A lysine flanked by a proline and a histidine marks this site on the target, a Rieske domain-containing protein. The site consists mostly of loops, and a 79-residue minibinder lies against it with its second and third helices. All structures and effects on binding described here are computed, so they are plausible estimates and not measurements.

The target sequence is: MSGRYRLTSVETVENEGTWLFTVRDERDEDVEVLLVPCEDDEGGAVEAWVNSCTHEAQPLYREGVGAAVREGAVVCPKHGSMFDTCSGYCDNGPAAETTLPSVEISVEDGQVYLTDGDVRFLRAGPSEDDDDDDGPSSTSHLRL

The starting binder is: SERMRELRKELYLEYYRENYPEIPEEEFENIFDYHFDFYLERVAEGESEEDALEFFIRLLKLRLETEKERYLRRRRRRQ

Predicted starting complex, target first:
Amino acid sequence: MSGRYRLTSVETVENEGTWLFTVRDERDEDVEVLLVPCEDDEGGAVEAWVNSCTHEAQPLYREGVGAAVREGAVVCPKHGSMFDTCSGYCDNGPAAETTLPSVEISVEDGQVYLTDGDVRFLRAGPSEDDDDDDGPSSTSHLRL
Amino acid sequence: SERMRELRKELYLEYYRENYPEIPEEEFENIFDYHFDFYLERVAEGESEEDALEFFIRLLKLRLETEKERYLRRRRRRQ
């Protein structure tokens, strides 16, 4: 049972409206993933979508800024493509007829678990590599 | 431009303070600046300034409403 990591509670996702975490994929790339509440007739409680608009890859959620959500959809901040929180599908704007990539999660007893065997959990919150631009001795600043 | 960014931010501060007192001012500024960057990109890509501004205002208000709702939920839950 080693492929399961507890992320957060359903209550936390509902209270915050969105919840961001970072994984590393099989290509050794950091990927931000956004949990959102989903209330539909199929009983979904939380879904996990890659934090990147399918049109031009801009983030849907930015730390310190958040994300815009309207009527069950996350709104891309550049051109307003709306991605349904339950399906990830976009029917408008430049990203129309695309679906956000996801990672596998499960919800059990009010808790959300990362269950996707193709990624590795790195941290709750965003990728870290943008904040150390004033570091005097680091060569890893090139990890943009 | 950065001058235009600051002038528009000052213009919207009164509206923000009256309608979104739940949101800390630093957070408003982050939200504003993020969406203003996309406004500048849209204009640089050829959208008219008038259209890009209308869209910026609409998205800014939508984001602020989303954040206000988050703060109201947290206060109601006493967290």

At the start, binder helix 2 faces the target's Q58, P59, R62, V65, P77 and K78, while helix 3 runs from the target's H79 and G80, past A68, to N15 and E16. Each trial changes one binder residue in the reference, meaning the best design so far, and is compared with it.

What does Y34F do? In helix 2, the binder's Y34 rests against the target's R62, V65 and P77 and hydrogen bonds to the backbone of P59. The change is predicted to impair binding, and the variant cannot be placed reliably on the target. Phenylalanine keeps the ring but lacks the hydroxyl, which suggests that the hydrogen bond helps seat the starting design.

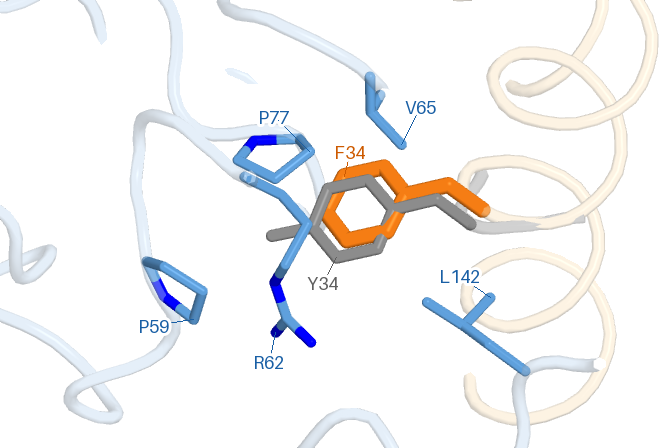
Y34F is shown with the old side chain in gray, the new one in orange, and target residues P59, R62, V65, P77 and L142 in blue. These views use one predicted model apiece and draw its polar contacts as dashes; the description keeps to bonds found in a majority of the models.

How does F38L fare, one turn along the same helix? The binder's F38 lies against the target's Q58, P77 and K78. The variant ranks far worse, and its position on the target is uncertain. Leucine is also hydrophobic, but it probably cannot reproduce the broad, flat face that a ring offers to proline and to the carbon chain of lysine.

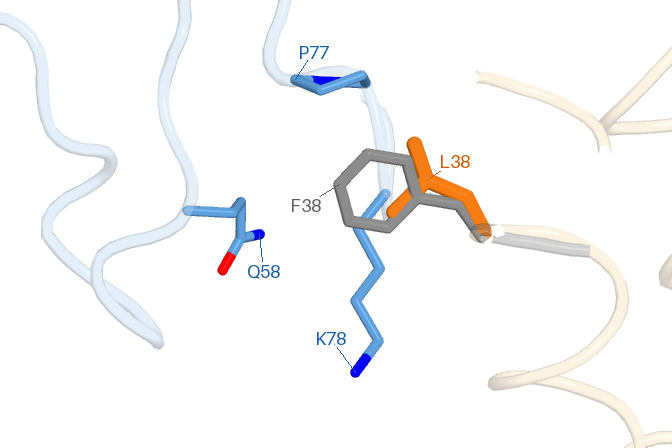
F38L is overlaid on the earlier design's pose, beside target residues Q58, P77 and K78.

What happens when R42E reverses a charge in helix 2? The binder's R42 touches the target's K78 and hydrogen bonds to its backbone. The modelled interaction gets weaker, with no dependable arrangement to inspect. An acid might seem a natural partner for lysine, but glutamate cannot donate a hydrogen bond to a backbone carbonyl as arginine can, and that may be the cost.

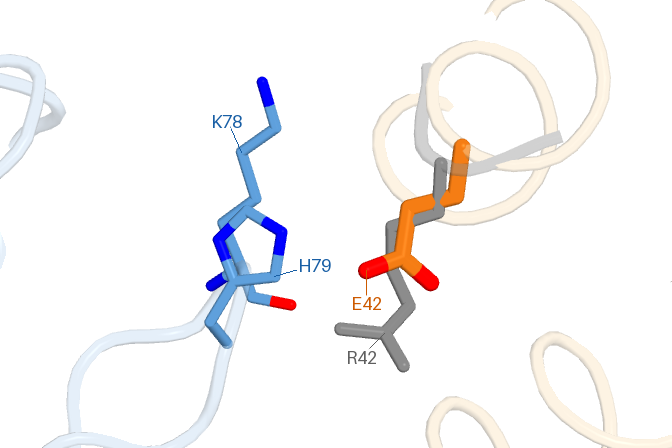
R42E is overlaid on the earlier design's pose, beside target residues K78 and H79.

What comes of Q79K? The binder's Q79 ends the chain in a loop and makes no lasting contact with the target. Predicted binding is about the same. The lysine finds no steady partner either, although binder R42 now touches the target's H79. The chain end probably lies too far away for its charge to matter.

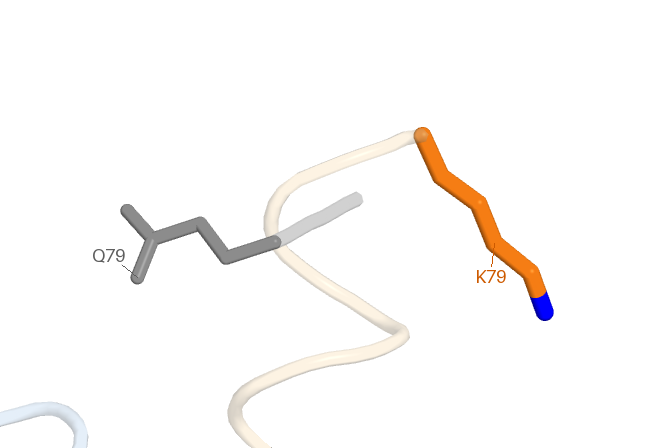
Q79K is shown with the old binder overlaid on the new pose and no target residue near enough to draw.

Back in helix 2, what does Y34I do? It replaces the binder tyrosine that bonds to the target's P59 backbone and leans on R62, V65 and P77. The calculation strongly disfavors it and yields no trustworthy placement. Isoleucine lacks both hydroxyl and ring, so its larger penalty compared with phenylalanine suggests that each part of the tyrosine contributes.

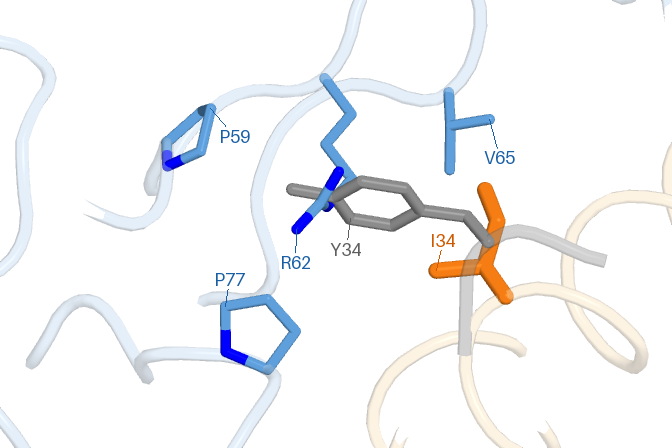
Y34I is shown with target residues P59, R62, V65 and P77.

And F38P? Proline takes the place of the binder ring that meets the target's Q58, P77 and K78. The predicted effect is strongly negative, and the bound arrangement is unresolved. Besides removing the aromatic surface, proline lacks the backbone hydrogen used in helical bonding, so it may also distort helix 2.

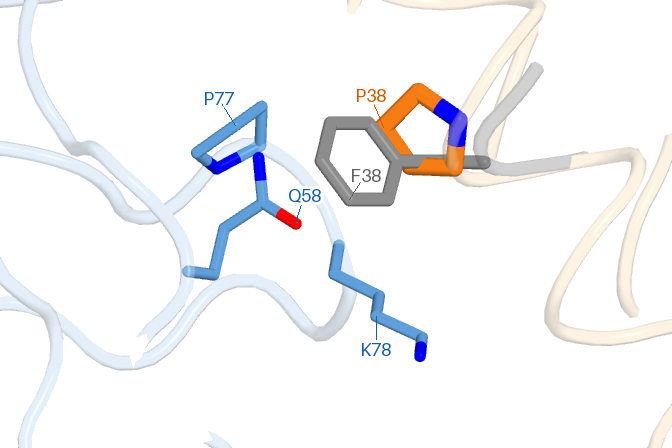
F38P is shown with target residues Q58, P77 and K78.

How does Q79L compare? The binder's terminal glutamine, which has no regular partner on the target, becomes hydrophobic. The ranking is essentially unchanged. Leucine also stays free of the target, presumably because there is no surface within reach to bury it against.

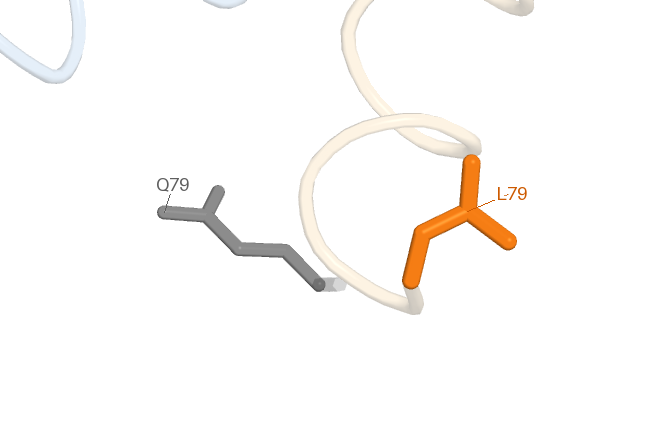
Q79L is shown with the old binder overlaid on the new pose and no target residue near enough to draw.

What follows from E41P? The binder's E41, in helix 2, forms a salt bridge with the target's K78. This variant ranks worse and has no reliable docked position. Losing the charge pair and putting proline into a helix are both plausible causes, and this trial cannot separate them.

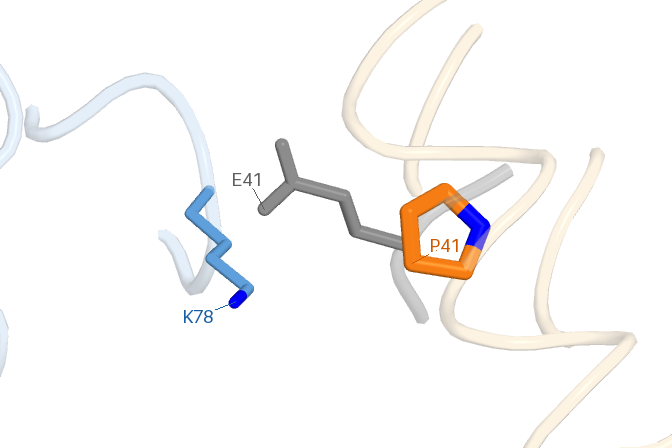
E41P is overlaid on the earlier design's pose, beside target residue K78.

What about Q79M? A flexible, nonpolar side chain replaces the unengaged glutamine at the binder's end. The predicted effect is neutral, and methionine forms no persistent contact. With lysine and leucine behaving alike, this position appears to lie outside the interface. The starting design is still the reference.

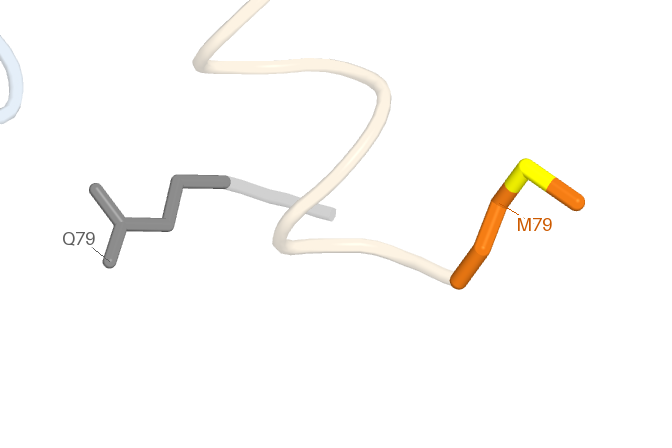
Q79M is shown with the old binder overlaid on the new pose and no target residue near enough to draw.

What does L59I do in helix 3? The binder's L59 sits against the target's P77. The change is predicted to improve binding greatly and is carried forward in a new reference. I59 meets the target's V75 instead, while binder F55 gains contact with target P77 and K78, and binder R42 with target H79. Isoleucine is the same size as leucine but branches nearer the backbone, which may let both helices settle more closely around this loop.

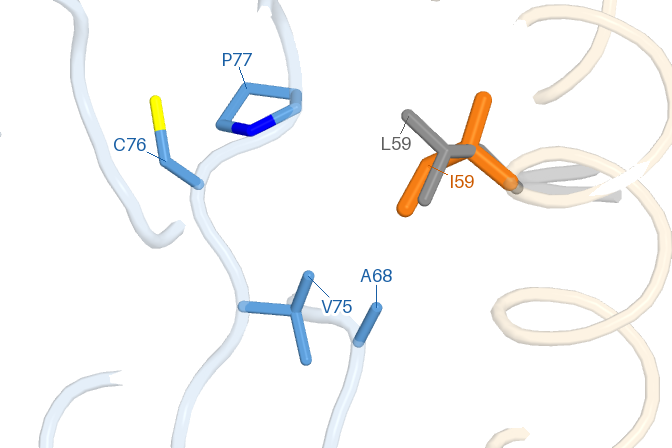
L59I is shown with target residues A68, V75, C76 and P77.

How does F55R fare, one turn earlier in helix 3? The binder's F55 now spans the target's P77, K78, H79 and G80. The variant ranks about level with the reference and is not kept. R55 touches target H79 and hydrogen bonds to its backbone. Binder I59 shifts from target V75 to H79 and G80, binder E65 reaches target R70, and binder L62 leaves target A68. The new contacts may roughly offset the lost packing.

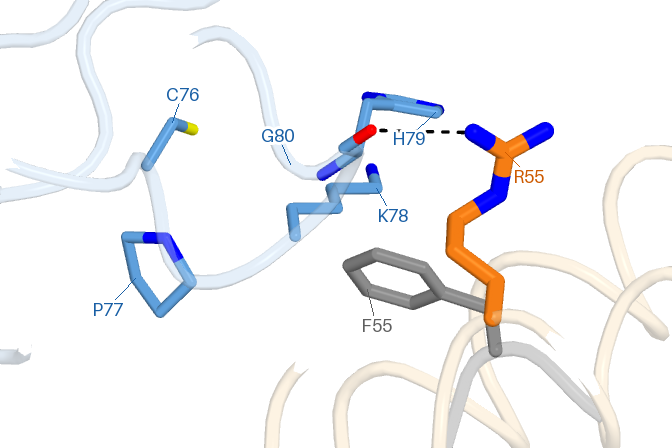
F55R is shown with target residues C76, P77, K78, H79 and G80.

What happens with R74L, near the far end of helix 3? The binder's R74, which begins in a salt bridge with the target's E16, only grazes it in the reference. The modelled interaction gets stronger, so R74L joins L59I in the reference. L74 rests against the target's N15. A likely reason is that a compact, helix-friendly side chain packs more usefully here than a flexible arginine whose charge is barely engaged.

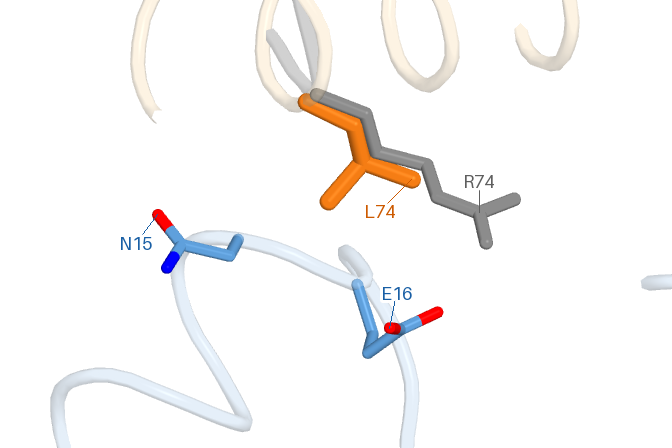
R74L is shown with target residues N15 and E16.

What comes of F55V? A small, branched side chain replaces the binder ring that covers the target from P77 to G80. The calculation favors the change, and it enters the reference. V55 touches only target H79, and binder R42 gains a hydrogen bond to that histidine. Binder I59 moves from target V75 to H79 and G80, while binder L62 loses target A68. The same shifts of I59 and L62 bring no net gain with arginine at 55, so the benefit may lie in valine's compact fit and the new R42 bond.

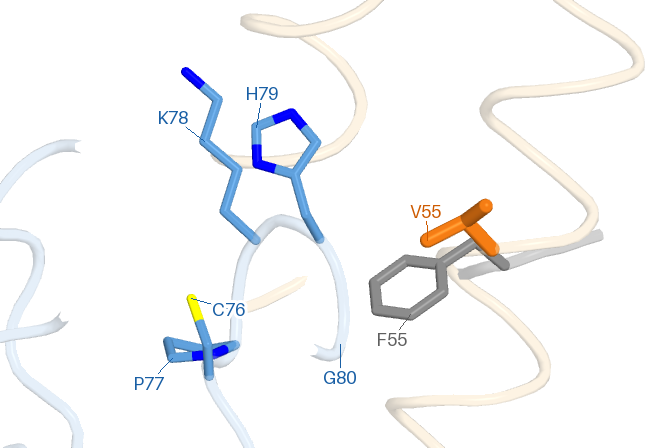
F55V is shown with target residues C76, P77, K78, H79 and G80.

How does the reference respond to F38D? The binder's F38 still lies against the target's Q58, P77 and K78. The modelled interaction gets much weaker, and no placement is convincing. Aspartate could in principle pair with the lysine, but it is short and costly to strip of water, which probably makes it a poor substitute for a nonpolar ring.

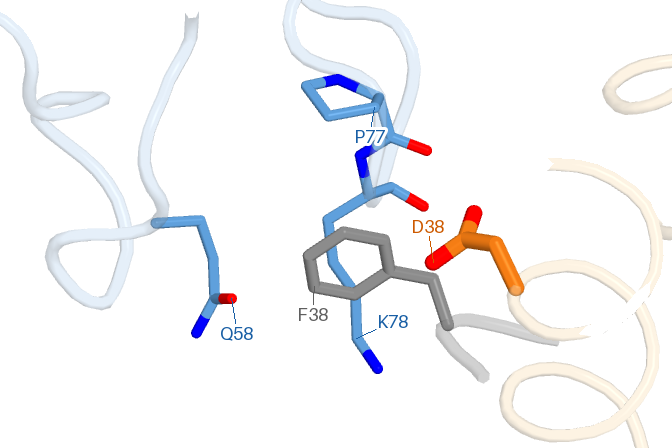
F38D is shown with target residues Q58, P77 and K78.

What does T66N do? In helix 3, the binder's T66 fits against the target's A68 and V69 and hydrogen bonds to the V69 backbone. The change is predicted to impair binding severely. N66 bonds to the backbones of target A67 and V69 and touches V69 and R70, but no longer A68. Binder H35 also bonds to the target's P77 backbone, and binder R63 touches target V65. The added hydrogen bonds apparently do not make up for the fit of threonine's branched side chain against A68.

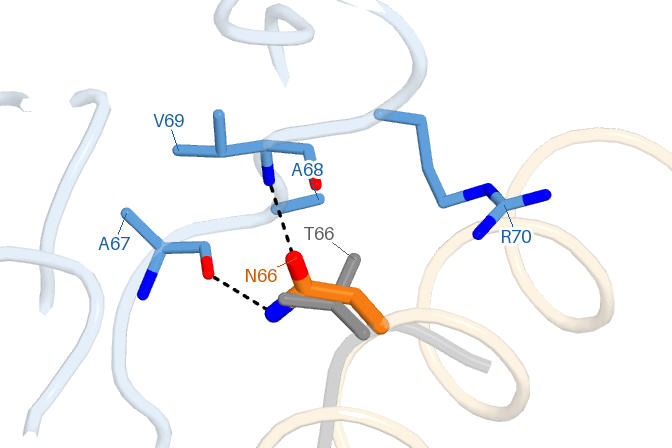
T66N is shown with target residues A67, A68, V69 and R70.

And F38S? A small, uncharged polar group replaces the binder ring beside the target's Q58, P77 and K78. The variant ranks far worse. S38 only brushes P77 and K78, and binder E41 loses its salt bridge to that lysine, although binder Y34 gains a hydrogen bond to target Q58. Together with leucine, proline and aspartate, this points to a need for the large ring, which may also hold the lysine in position.

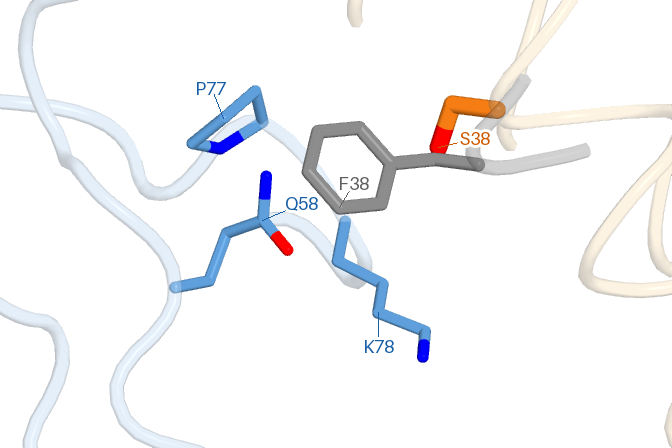
F38S is shown with target residues Q58, P77 and K78.

What follows from R58L? The binder's R58, in helix 3, makes only glancing contact with the target's H79. The predicted effect is large and negative. L58 has no stable contact with the target, while binder H35 gains a hydrogen bond to the target's P77 backbone. These contacts do not explain so large a loss.

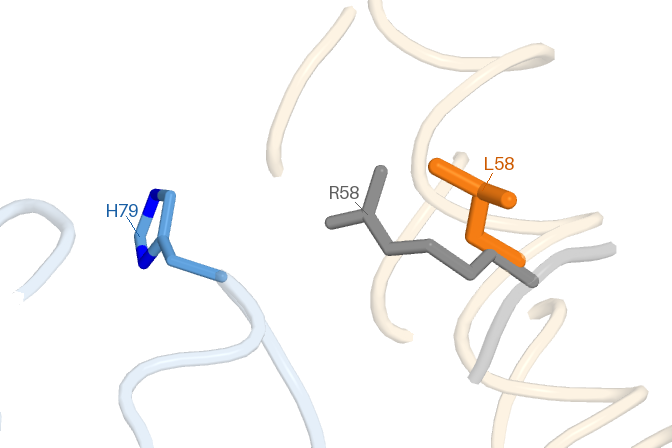
R58L is shown with target residue H79.

How does L62I compare? The binder's L62, in helix 3, leans on the target's R70 and V75. Predicted binding hardly moves, and the change is not kept. I62 touches only target R70. Binder E65 loses its contact with that arginine, binder E69 loses its salt bridge to it, and binder T66 leaves target A68. These contacts may be individually modest, which also cautions against blaming the T66N result on A68 alone.

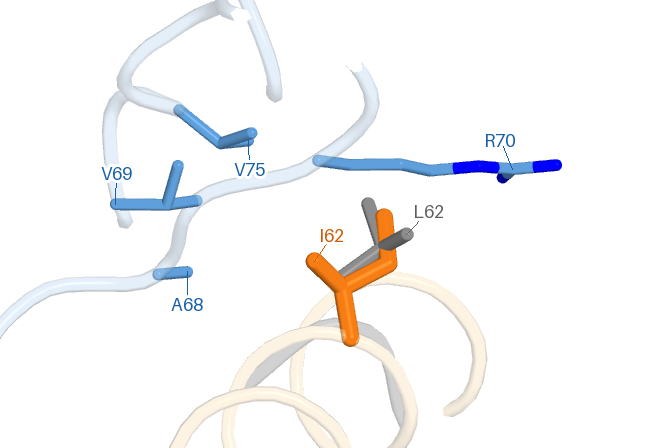
L62I is shown with target residues A68, V69, R70 and V75.

Which design ranks best overall? It carries L59I, R74L and F55V, ranks far better than the start, and has a confidently predicted interface.

Its sequence is: SERMRELRKELYLEYYRENYPEIPEEEFENIFDYHFDFYLERVAEGESEEDALEVFIRILKLRLETEKERYLRLRRRRQ

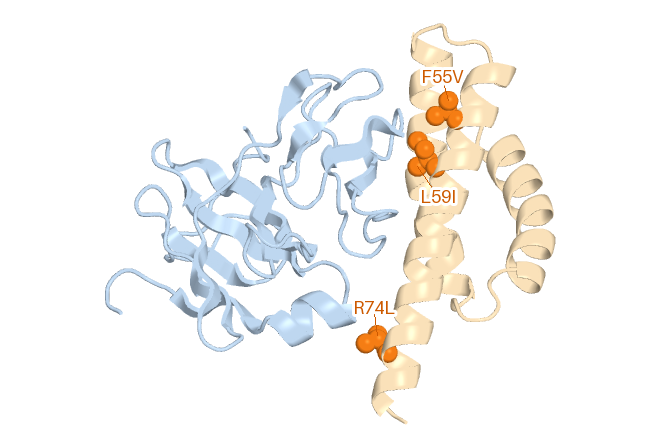
The whole final complex is shown with the target in pale blue, the binder in pale orange, and the side chains changed by F55V, L59I and R74L as orange spheres.

What, then, does this target want from a binder? The predictions favor a close fit around its P77, K78 and H79. On binder helix 2, that means phenylalanine at 38 against the proline and lysine, arginine at 42 to hydrogen bond with the lysine's backbone and the histidine, and glutamate at 41 to pair with the lysine's charge, though only proline is tested there. Tyrosine is preferred at binder position 34 in the starting design, although its bond to target P59 does not appear in the final one.

On binder helix 3, the predictions favor compact, branched side chains: valine at 55 and isoleucine at 59 beside the target's H79, and threonine at 66 against the target's A68 and V69. Leucine at binder position 74 suits the target's N15, position 62 accepts leucine or isoleucine, and position 79 is indifferent to everything tried. Binder R63, R70 and R73 also make polar contacts, but their importance is untested.

The calculation disfavors smaller replacements for the binder's rings at 34 and 38, proline at 38 or 41, an acid at 38 or 42, asparagine at 66 and leucine at 58. Extra hydrogen bonds do not guarantee stronger predicted binding, and a residue with little visible contact is not necessarily free to change.